# Nanobody mutations against a bacterial DUF302 domain-containing protein

Target, a bacterial DUF302 domain-containing protein: MRYLLIATLALFGSLSIPPAHAGGNGLITLRSAHSMTRTIQRLRSALRAKGMSVFAQIDHARGAGRVGLELRPTTLLIFGNPKMGTLLMECKQGVGIDLPQKMLAWRDARGRVWLTYNDPRYLAGRHHLGRCGAATIRKMSVILRRFAKAAVAP

Starting nanobody, numbered sequentially along the chain: QVQLQESGGGLVQAGGSLRLSCAASGSIGRIEEMGWYRQAPGKLRELVAAITDGGSTEYADSVKGRFTISRDNAKNTVYLQMNSLKAEDTAVYYCNAPIRRGYITLPYWGQGTQVTVSS

In silico complex, binder last:
């Protein structure tokens, strides 16, 4: 009698939220546990709860459709508060090209939903802020990570 | 074009009630969420309550249990029932809705309605 050893592959799917890293391009990207719609709703709710103003939402896929092109779901949310933005622009007025802050929700070819935003530390380097606005950059980094995690977490 | 029209503010004694209304009009599609904000003199504007077109609600901690937000999707109208009013509820109350125009959604604001709670 041959005993078949059935190796039961214990698929313990680790619930891993990908680490938020500032890559060489200054982007932080997190995997969402939610649909496009739910990710955006959760982000908007987190922003409202913390007194952030939402200035615009841009549906790039709908925009592509209006000109006869196809784009997988890609939605930009533009938000901020004037105090934090003004503190940075007092350091270097040109930083305003990268403000207000924004987050992009997008669905890839495999159906996975992502949330991407600019690392404030990268923006500080790009605009040569040095030590000016360092406290504001640290606050932005913490706050943006919290918003992103609220939007994407299970 | 797109307008948010508020009504129902006024003067009320502490412990009293008011009902605010805000109707969205103009060339609009589905409004996915509507809300109420308030601003007291010398203070920042703050969220009071928000509601989605599916009926999910959110409230500031300071008004939970006293205020109720509701909406009529067919009329694109949002309501705020304010009960057990306190002096600290005195503010200008603003209606807000993010409204899609084409592929861009922008925030629209009403002009505000004064609520004054006398002690």
């Amino acid at each position: 009698m041959r005993y078949l050893l059935i190796a039961t592959l214990a698929l313990f799917g680790s619930l891993s939220i990908p680490p938020a890293h500032a890559g060489g391009n200054g982007l932080i990207t997190l995997r969402s546990a939610h649909s496009m719609t739910r990710t955006i709703q959760r982000l908007r709710s987190a922003l409202r709860a913390k007194g952030m103003s939402v200035f615009a939402q841009i549906d790039h896929a709908r925009g592509a459709g209006r000109v006869g092109l196809e784009l997988r779901p890609t939605t930009l949310l533009i938000f901020g508060n004037p105090k934090m933005g003004t503190l940075l622009m007092e350091c270097k007025q040109g930083v305003g090209i990268d403000l207000p802050q924004k987050m992009l929700a997008w669905r890839d070819a495999r159906g996975r939903v992502w949330l991407t935003y600019n690392d404030p530390r990268y923006l500080a380097g790009r605009h040569h802020l040095g030590r000016c606005g360092a406290a504001t950059i640290r606050k932005m980094s913490v706050i943006l990570r919290r918003f992103a995690k609220a939007a994407v977490a299970p | 074009q797109v307008q948010l029209q508020e009504s129902g503010g006024g003067l009320v004694q502490a412990g009293g009630s008011l009902r605010l209304s805000c109707a969205a009009s103009g060339s609009i599609g589905r409004i996915e969420e509507m809300g109420w904000y308030r601003q007291a003199p010398g203070k920042l504007r703050e969220l009071v309550a928000a509601i989605t077109d599916g009926g999910s609600t959110e409230y500031a901690d300071s008004v939970k249990g006293r205020f109720t937000i509701s909406r009529d999707n067919a009329k694109n109208t949002v309501y705020l029932q304010m009960n057990s009013l306190k002096a600290e509820d005195t503010a200008v109350y603003y209606c807000n809705a993010p409204i899609r125009r084409g592929y861009i959604t922008l925030p629209y604001w009403g002009q505000g309605t004064q609520v004054t709670v006398s002690s």

All structures and binding effects here were computed; none were measured.

## 1. Gly102→Ala/Pro107→Leu

Once Gly102→Ala/Pro107→Leu was introduced into the binder's CDR3, the predicted interaction weakened sharply against the starting design, the first baseline. Gly102 had only grazed target Arg62 and Arg66, while Pro107 had rested against target Phe55. The mutant could not be placed reliably on the target. Both mutations could alter the loop's shape, since alanine restricts a backbone that glycine leaves free and leucine releases one that proline constrains, but their effects could not be separated. Neither was kept.

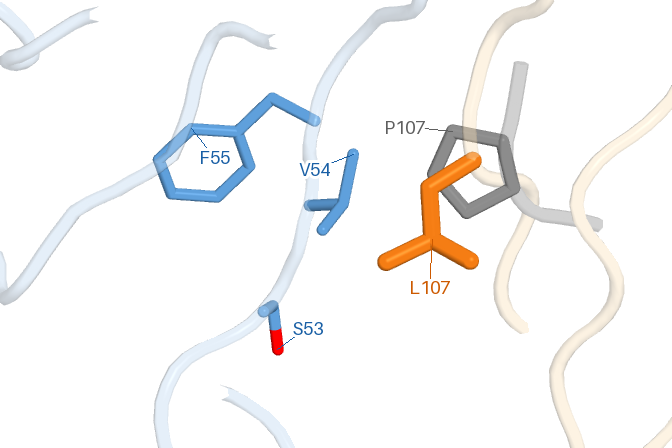
Binder Pro107→Leu beside target Ser53, Val54 and Phe55, with the old side chain gray, the new one orange and target residues blue. Each close-up shows one of several predicted models, with close polar atoms joined by dashes; a bond that most other predictions lack is treated as absent in the text.

## 2. Glu33→Ile/Gly102→Pro

I'd call Glu33→Ile/Gly102→Pro a heavy loser for predicted binding. Binder Glu33, in CDR1, had formed salt bridges with Arg44 and Arg48, a turn apart on a target helix. Isoleucine has no charge to offer them, and proline at binder position 102 may have strained CDR3. With no trustworthy model of the new complex, either mutation could have been responsible, and the baseline stood.

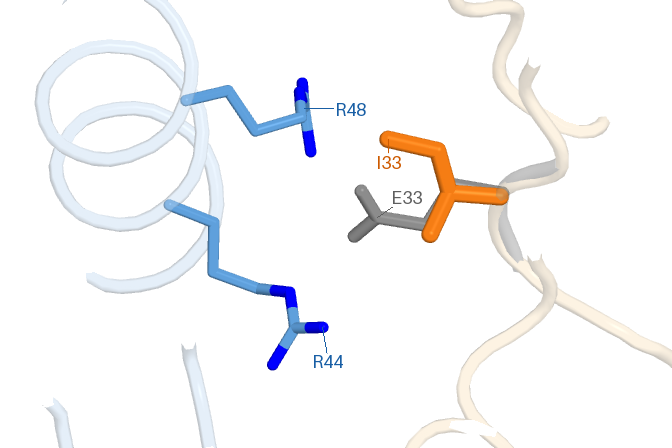
Binder Glu33→Ile, overlaid on the baseline pose, with target Arg44 and Arg48.

## 3. Glu58→Phe/Gly102→Ile

Glu58→Phe/Gly102→Ile amounted to a large downgrade in modelled binding. Binder Glu58, in CDR2, had hydrogen-bonded to target Ser45 and formed a salt bridge with target Arg48. A phenyl ring can reproduce neither bond, and binder Ile102 added hydrophobic bulk at a position that had faced target arginines. No dependable binding arrangement emerged, so a mismatch with these polar patches remained an inference. Both mutations were dropped.

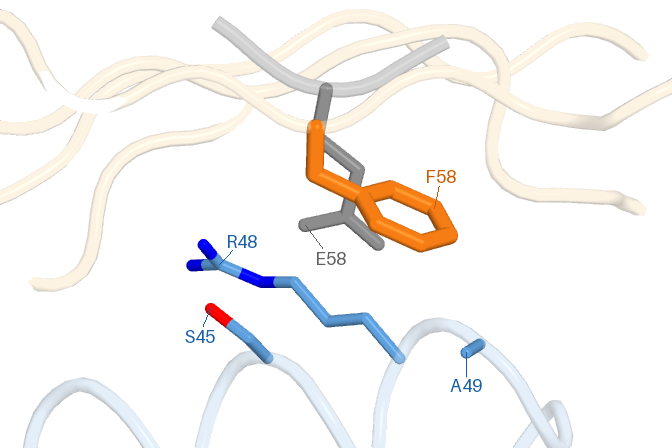
Binder Glu58→Phe with target Ser45, Arg48 and Ala49.

## 4. Glu58→Met/Pro107→Leu

Entry note: the Glu58→Met/Pro107→Leu design was predicted to bind far less tightly than the baseline. Methionine is long and flexible, but lacks the polar tip with which binder Glu58 had engaged target Ser45 and Arg48. The binder also lost the proline that had lain against target Phe55. Its position on the target became uncertain, and the pair was discarded without either mutation being isolated.

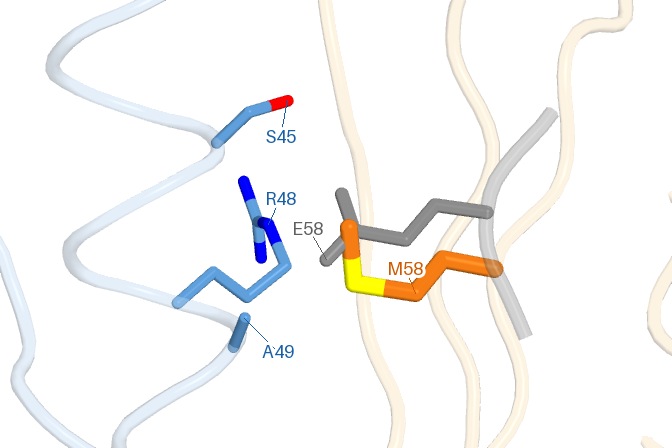
Binder Glu58→Met beside target Ser45, Arg48 and Ala49.

## 5. Tyr103→Thr/Thr105→Leu

So here was the deal with Tyr103→Thr/Thr105→Leu: it was predicted to bind much worse. In CDR3, Tyr103 had lain against target Ile58, Asp59, Arg62, Gly63 and Arg66. The backbones of binder Tyr103 and Thr105 had also hydrogen-bonded to those of target Asp59 and Gln57, respectively, pairing the loop with a target strand. Such bonds can survive a side-chain swap, but only if the loop stays in place. This design found no convincing placement and was set aside.

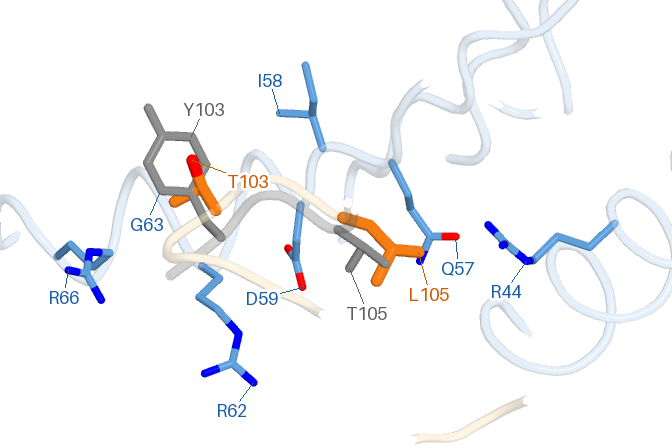
Binder Tyr103→Thr/Thr105→Leu, overlaid on the baseline pose, with target Arg44, Gln57, Ile58, Asp59, Arg62, Gly63 and Arg66.

## 6. Arg100→Gly/Thr105→Ile

Once Arg100→Gly/Thr105→Ile was introduced, the computed interaction weakened greatly. Binder Arg100, in CDR3, had pressed against target Arg62 despite their like charges. Glycine removed that possible repulsion, but also the side chain that made the contact. Isoleucine kept the branching of binder Thr105 while losing its hydroxyl. The modelled complex was too uncertain to show which change mattered, and the baseline was retained.

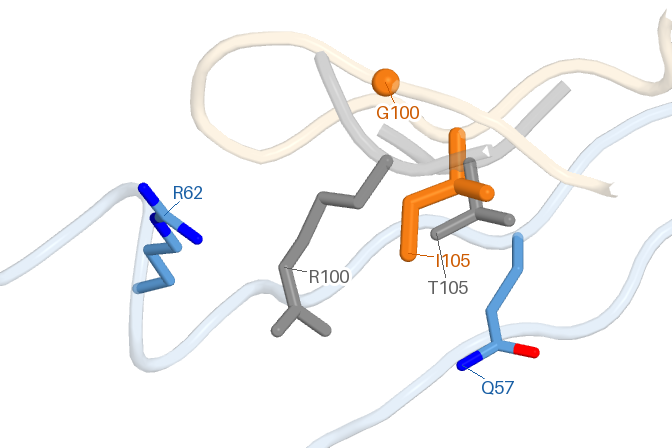
Binder Arg100→Gly/Thr105→Ile with target Gln57 and Arg62.

## 7. Glu58→Arg

I'd call Glu58→Arg a loser for predicted binding, by a wide margin. The binder's glutamate had bonded with target Ser45 and Arg48, whereas the mutant had no well-defined bound position. A longer, positively charged side chain probably repelled or crowded target Arg48. The mutation was rejected, and it showed that a change at this position alone could unsettle the modelled interface.

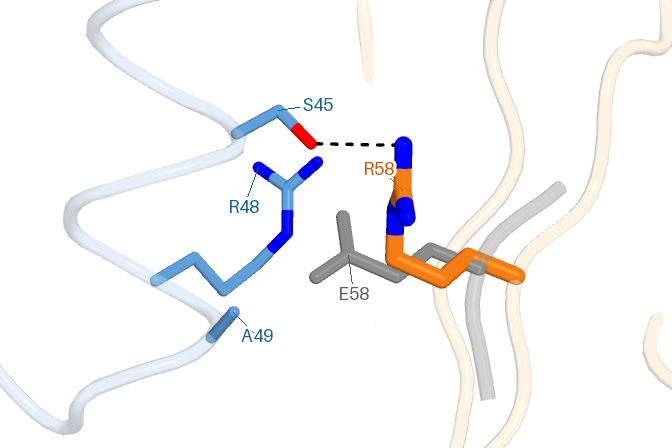
Binder Glu58→Arg with target Ser45, Arg48 and Ala49.

## 8. Tyr103→Leu/Pro107→Leu

Tyr103→Leu/Pro107→Leu was a steep downgrade to expected binding. Leucine at binder position 103 remained hydrophobic but lacked the broad, flat ring that had spanned the target's strand and adjoining helix. No reliable contacts could be assigned, and the pair was dropped. Pro107→Leu had now appeared in three poorly performing designs, always with another mutation, so its own cost remained unknown.

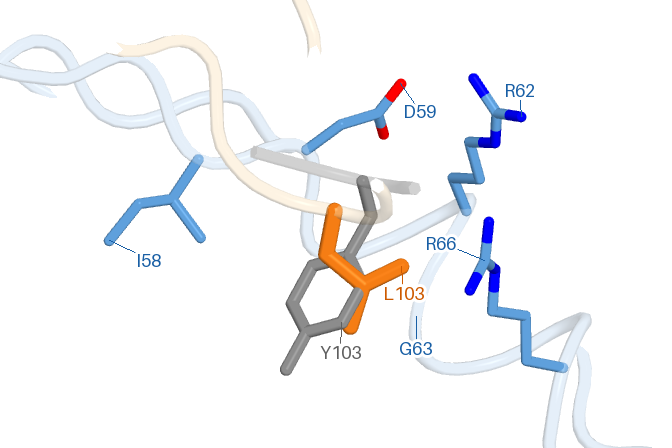
Binder Tyr103→Leu with target Ile58, Asp59, Arg62, Gly63 and Arg66.

## 9. Tyr103→Lys

Entry note: the Tyr103→Lys design bound far less tightly than the baseline in the prediction. Lysine might in principle pair with target Asp59, but no credible complex formed. The likely costs were the lost aromatic surface and a new positive charge near target Arg62 and Arg66. The binder kept its tyrosine.

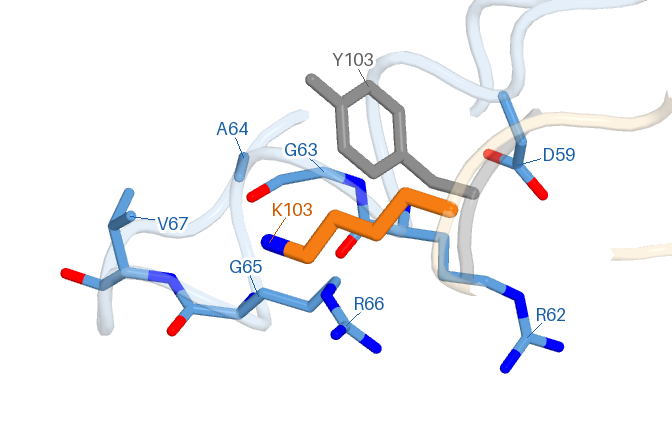
Binder Tyr103→Lys, overlaid on the baseline pose, with target Asp59 and Arg62 through Val67.

## 10. Tyr103→Thr

The story with Tyr103→Thr alone was much worse predicted binding. Again the binder could not be positioned with confidence, and the baseline held. Because threonine is uncharged, repulsion could not account for every loss at this position. The simpler inference was that threonine, lysine and perhaps leucine all failed to cover the target surface that the tyrosine ring had occupied.

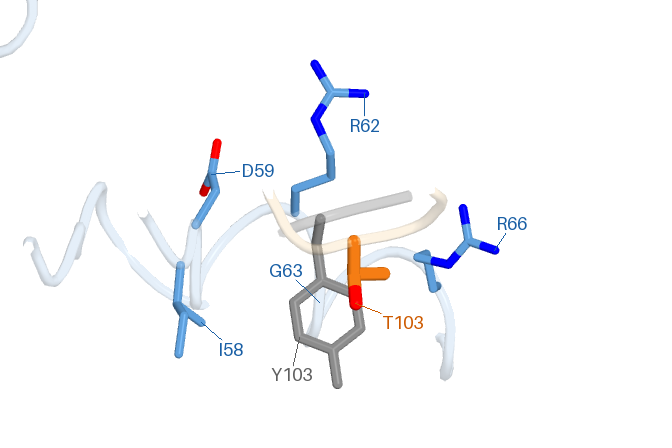
Binder Tyr103→Thr, overlaid on the baseline pose, with target Ile58, Asp59, Arg62, Gly63 and Arg66.

## 11. Thr105→Leu

Once Thr105→Leu was introduced by itself, the modelled interaction weakened. Binder Leu105 preserved both the backbone hydrogen bond and the packing with target Gln57, but binder Tyr103 no longer rested against target Asp59. The larger side chain may have nudged the loop, with a cost two residues away. The mutation was not carried forward.

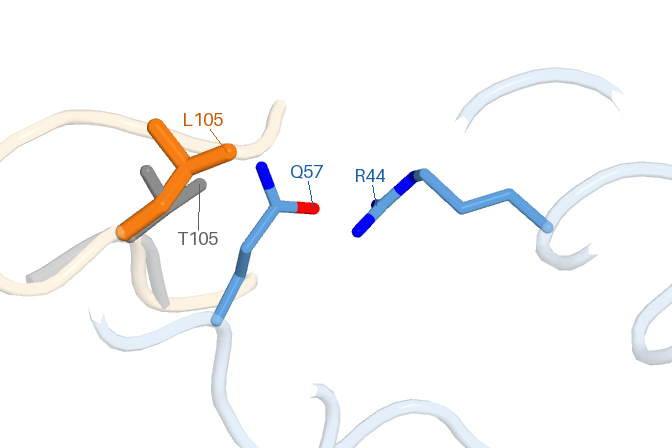
Binder Thr105→Leu with target Arg44 and Gln57.

## 12. Thr105→Asn

I'd call Thr105→Asn a loser for computed binding. The complex was too poorly defined to tell whether the backbone bond to target Gln57 survived. Polarity alone evidently did not replace threonine, whose small, β-branched side chain suits an extended backbone. That preference could explain the asparagine and leucine results, while isoleucine had been tried only in a pair. Thr105 stayed in the baseline.

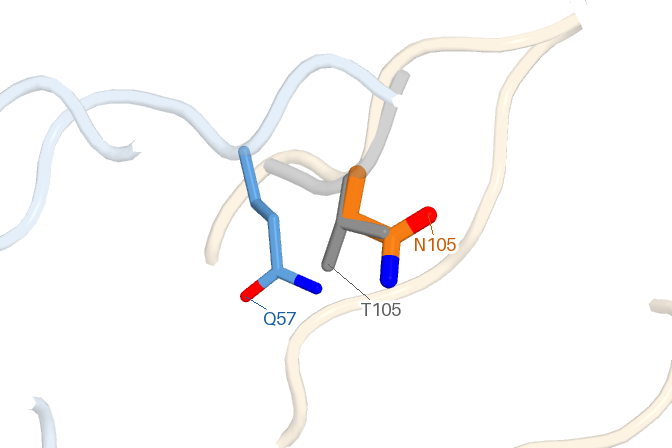
Binder Thr105→Asn beside target Gln57.

## 13. Thr52→Val/Gly102→Ser

Thr52→Val/Gly102→Ser came out as an upgrade to predicted binding. Where binder Gly102 had merely brushed the target, Ser102 hydrogen-bonded to target Arg66 and nestled against it. A small hydroxyl-bearing side chain can accept a bond from arginine while adding little bulk. In CDR2, Thr52 had made no consistent contact, and Val52 only skimmed target Arg48. The serine offered the more visible explanation, but neither mutation was tested alone. Both entered the new baseline.

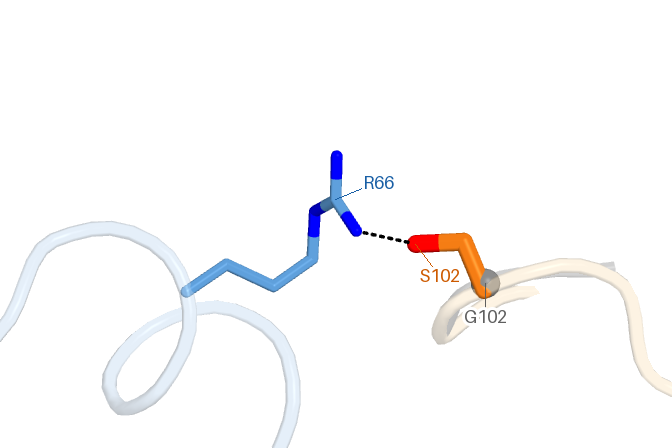
Binder Gly102→Ser beside target Arg66.

## 14. Glu58→Ile/Leu106→Arg

Entry note: the Glu58→Ile/Leu106→Arg design was expected to bind less tightly than the new baseline. Binder Ile58 leaned on target Ser45 but lost the hydrogen bond to it and the salt bridge to target Arg48. In CDR3, Leu106 had sat against target Ala56, whereas Arg106 made only glancing contact with target Phe55 and Ala56. Each mutation plausibly mismatched its patch, putting a nonpolar group by polar residues or a charge by nonpolar ones. Neither was kept.

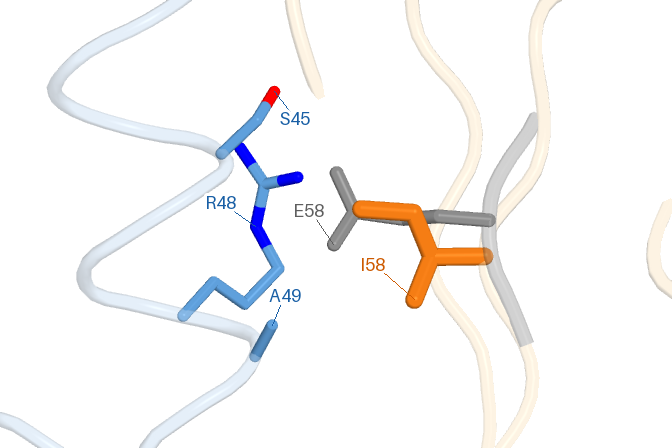
Binder Glu58→Ile with target Ser45, Arg48 and Ala49.

## 15. Glu58→Gln

So here was the deal with Glu58→Gln: it was predicted to bind better. Binder Gln58 gave up the salt bridge but hydrogen-bonded to target Ser45 and Arg48, lay against both, and added a bond to the backbone of Ser45. Glutamine has glutamate's reach, and its amide can donate hydrogen bonds as well as accept them. This suggested that well-placed polar groups mattered more here than negative charge. The design became the baseline.

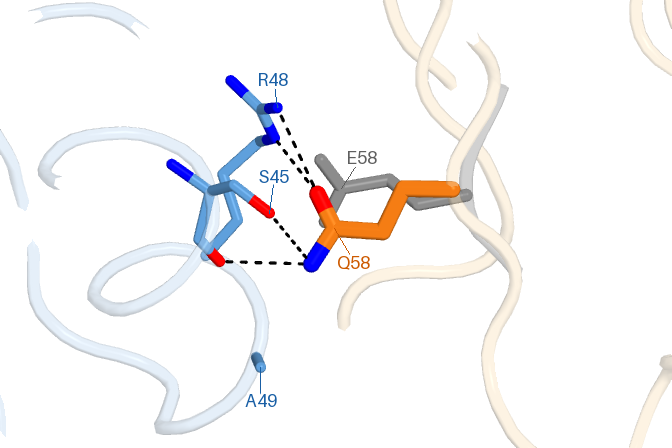
Binder Glu58→Gln with target Ser45, Arg48 and Ala49.

## 16. Val52→Tyr/Leu106→Ala

Once Val52→Tyr/Leu106→Ala was introduced, the predicted interaction weakened severely. Binder Tyr52 settled against target Gln41, replacing valine's faint contact with target Arg48. Binder Ala106 lost leucine's packing with target Ala56 and scarcely reached target Phe55. The missing hydrophobic contact, the bulk of the new ring, or both may have been responsible. The baseline was unchanged.

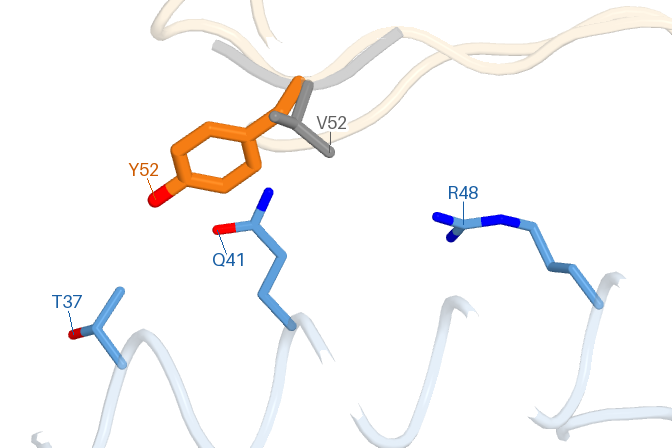
Binder Val52→Tyr with target Thr37, Gln41 and Arg48.

## 17. Arg30→Thr/Pro98→Ala

I'd call Arg30→Thr/Pro98→Ala a winner for modelled binding, though the contacts did not explain why. Binder position 30, in CDR1, had no lasting target contact before or after. In CDR3, Ala98 touched target Arg44 more lightly than proline had, and Ile104 stopped packing against target Ile58. Less positive charge facing an arginine-rich target, or a more relaxed loop, were only possibilities. Both mutations joined the baseline.

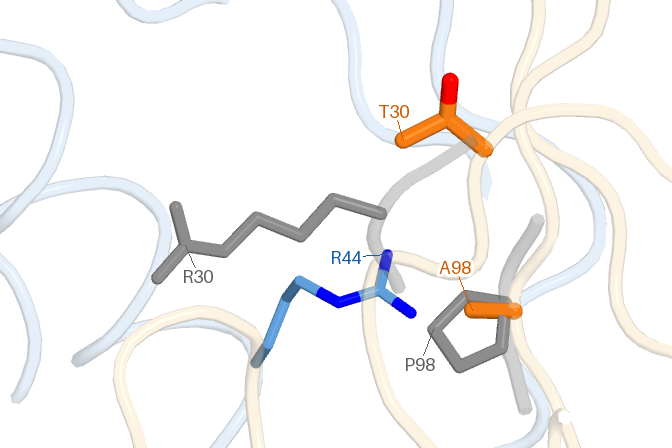
Binder Arg30→Thr/Pro98→Ala with target Arg44.

## 18. Gln58→Asn/Ser102→Gln

Gln58→Asn/Ser102→Gln proved a major downgrade to computed binding. Binder Asn58, a methylene shorter than glutamine, kept a hydrogen bond to target Ser45 but lost those to its backbone and to target Arg48. Binder Gln102 still lay against target Arg66 but no longer hydrogen-bonded to it. Binder Ile104 regained contact with target Ile58, which did not rescue the design. Side-chain length may have mattered at either mutated site, and the pair was dropped.

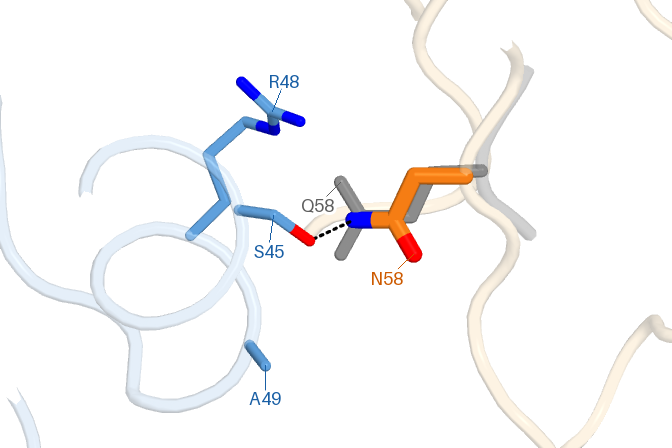
Binder Gln58→Asn with target Ser45, Arg48 and Ala49.

## The best design and what the predictions favor

Design 17 was the best overall, carrying Arg30→Thr/Thr52→Val/Glu58→Gln/Pro98→Ala/Gly102→Ser. It was predicted to bind far better than the start, and its interface was modelled with confidence.

Final sequence: QVQLQESGGGLVQAGGSLRLSCAASGSIGTIEEMGWYRQAPGKLRELVAAIVDGGSTQYADSVKGRFTISRDNAKNTVYLQMNSLKAEDTAVYYCNAAIRRSYITLPYWGQGTQVTVSS

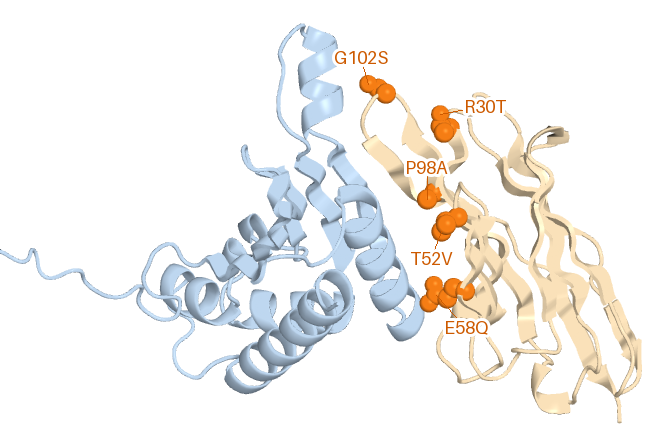
The whole final complex, with the target pale blue, the binder pale orange and side chains that differ from the start as orange spheres.

At the target helix bearing Arg44, Ser45 and Arg48, the predictions favor polar partners with the right reach. Binder Glu33 supplied a negative charge for both arginines, while Leu47 and Ala50 rested against target Arg48. At binder position 58, glutamine outperformed glutamate, and designs with hydrophobic, positive or shorter residues all lost ground.

Along the target's strand and following helix, they favor a CDR3 with aromatic Tyr103 for broad packing and Thr105 beside target Gln57, both bonded to the strand through their backbones. The best design also had small, polar Ser102 for target Arg66 and hydrophobic Leu106 for target Ala56, although the evidence at these two positions, as at Glu33, came only from paired mutations.

The predictions argue against replacing binder Tyr103 or Thr105, adding positive charge at binder positions 58 or 103, and trading polar contacts with the target's arginines for hydrophobic bulk.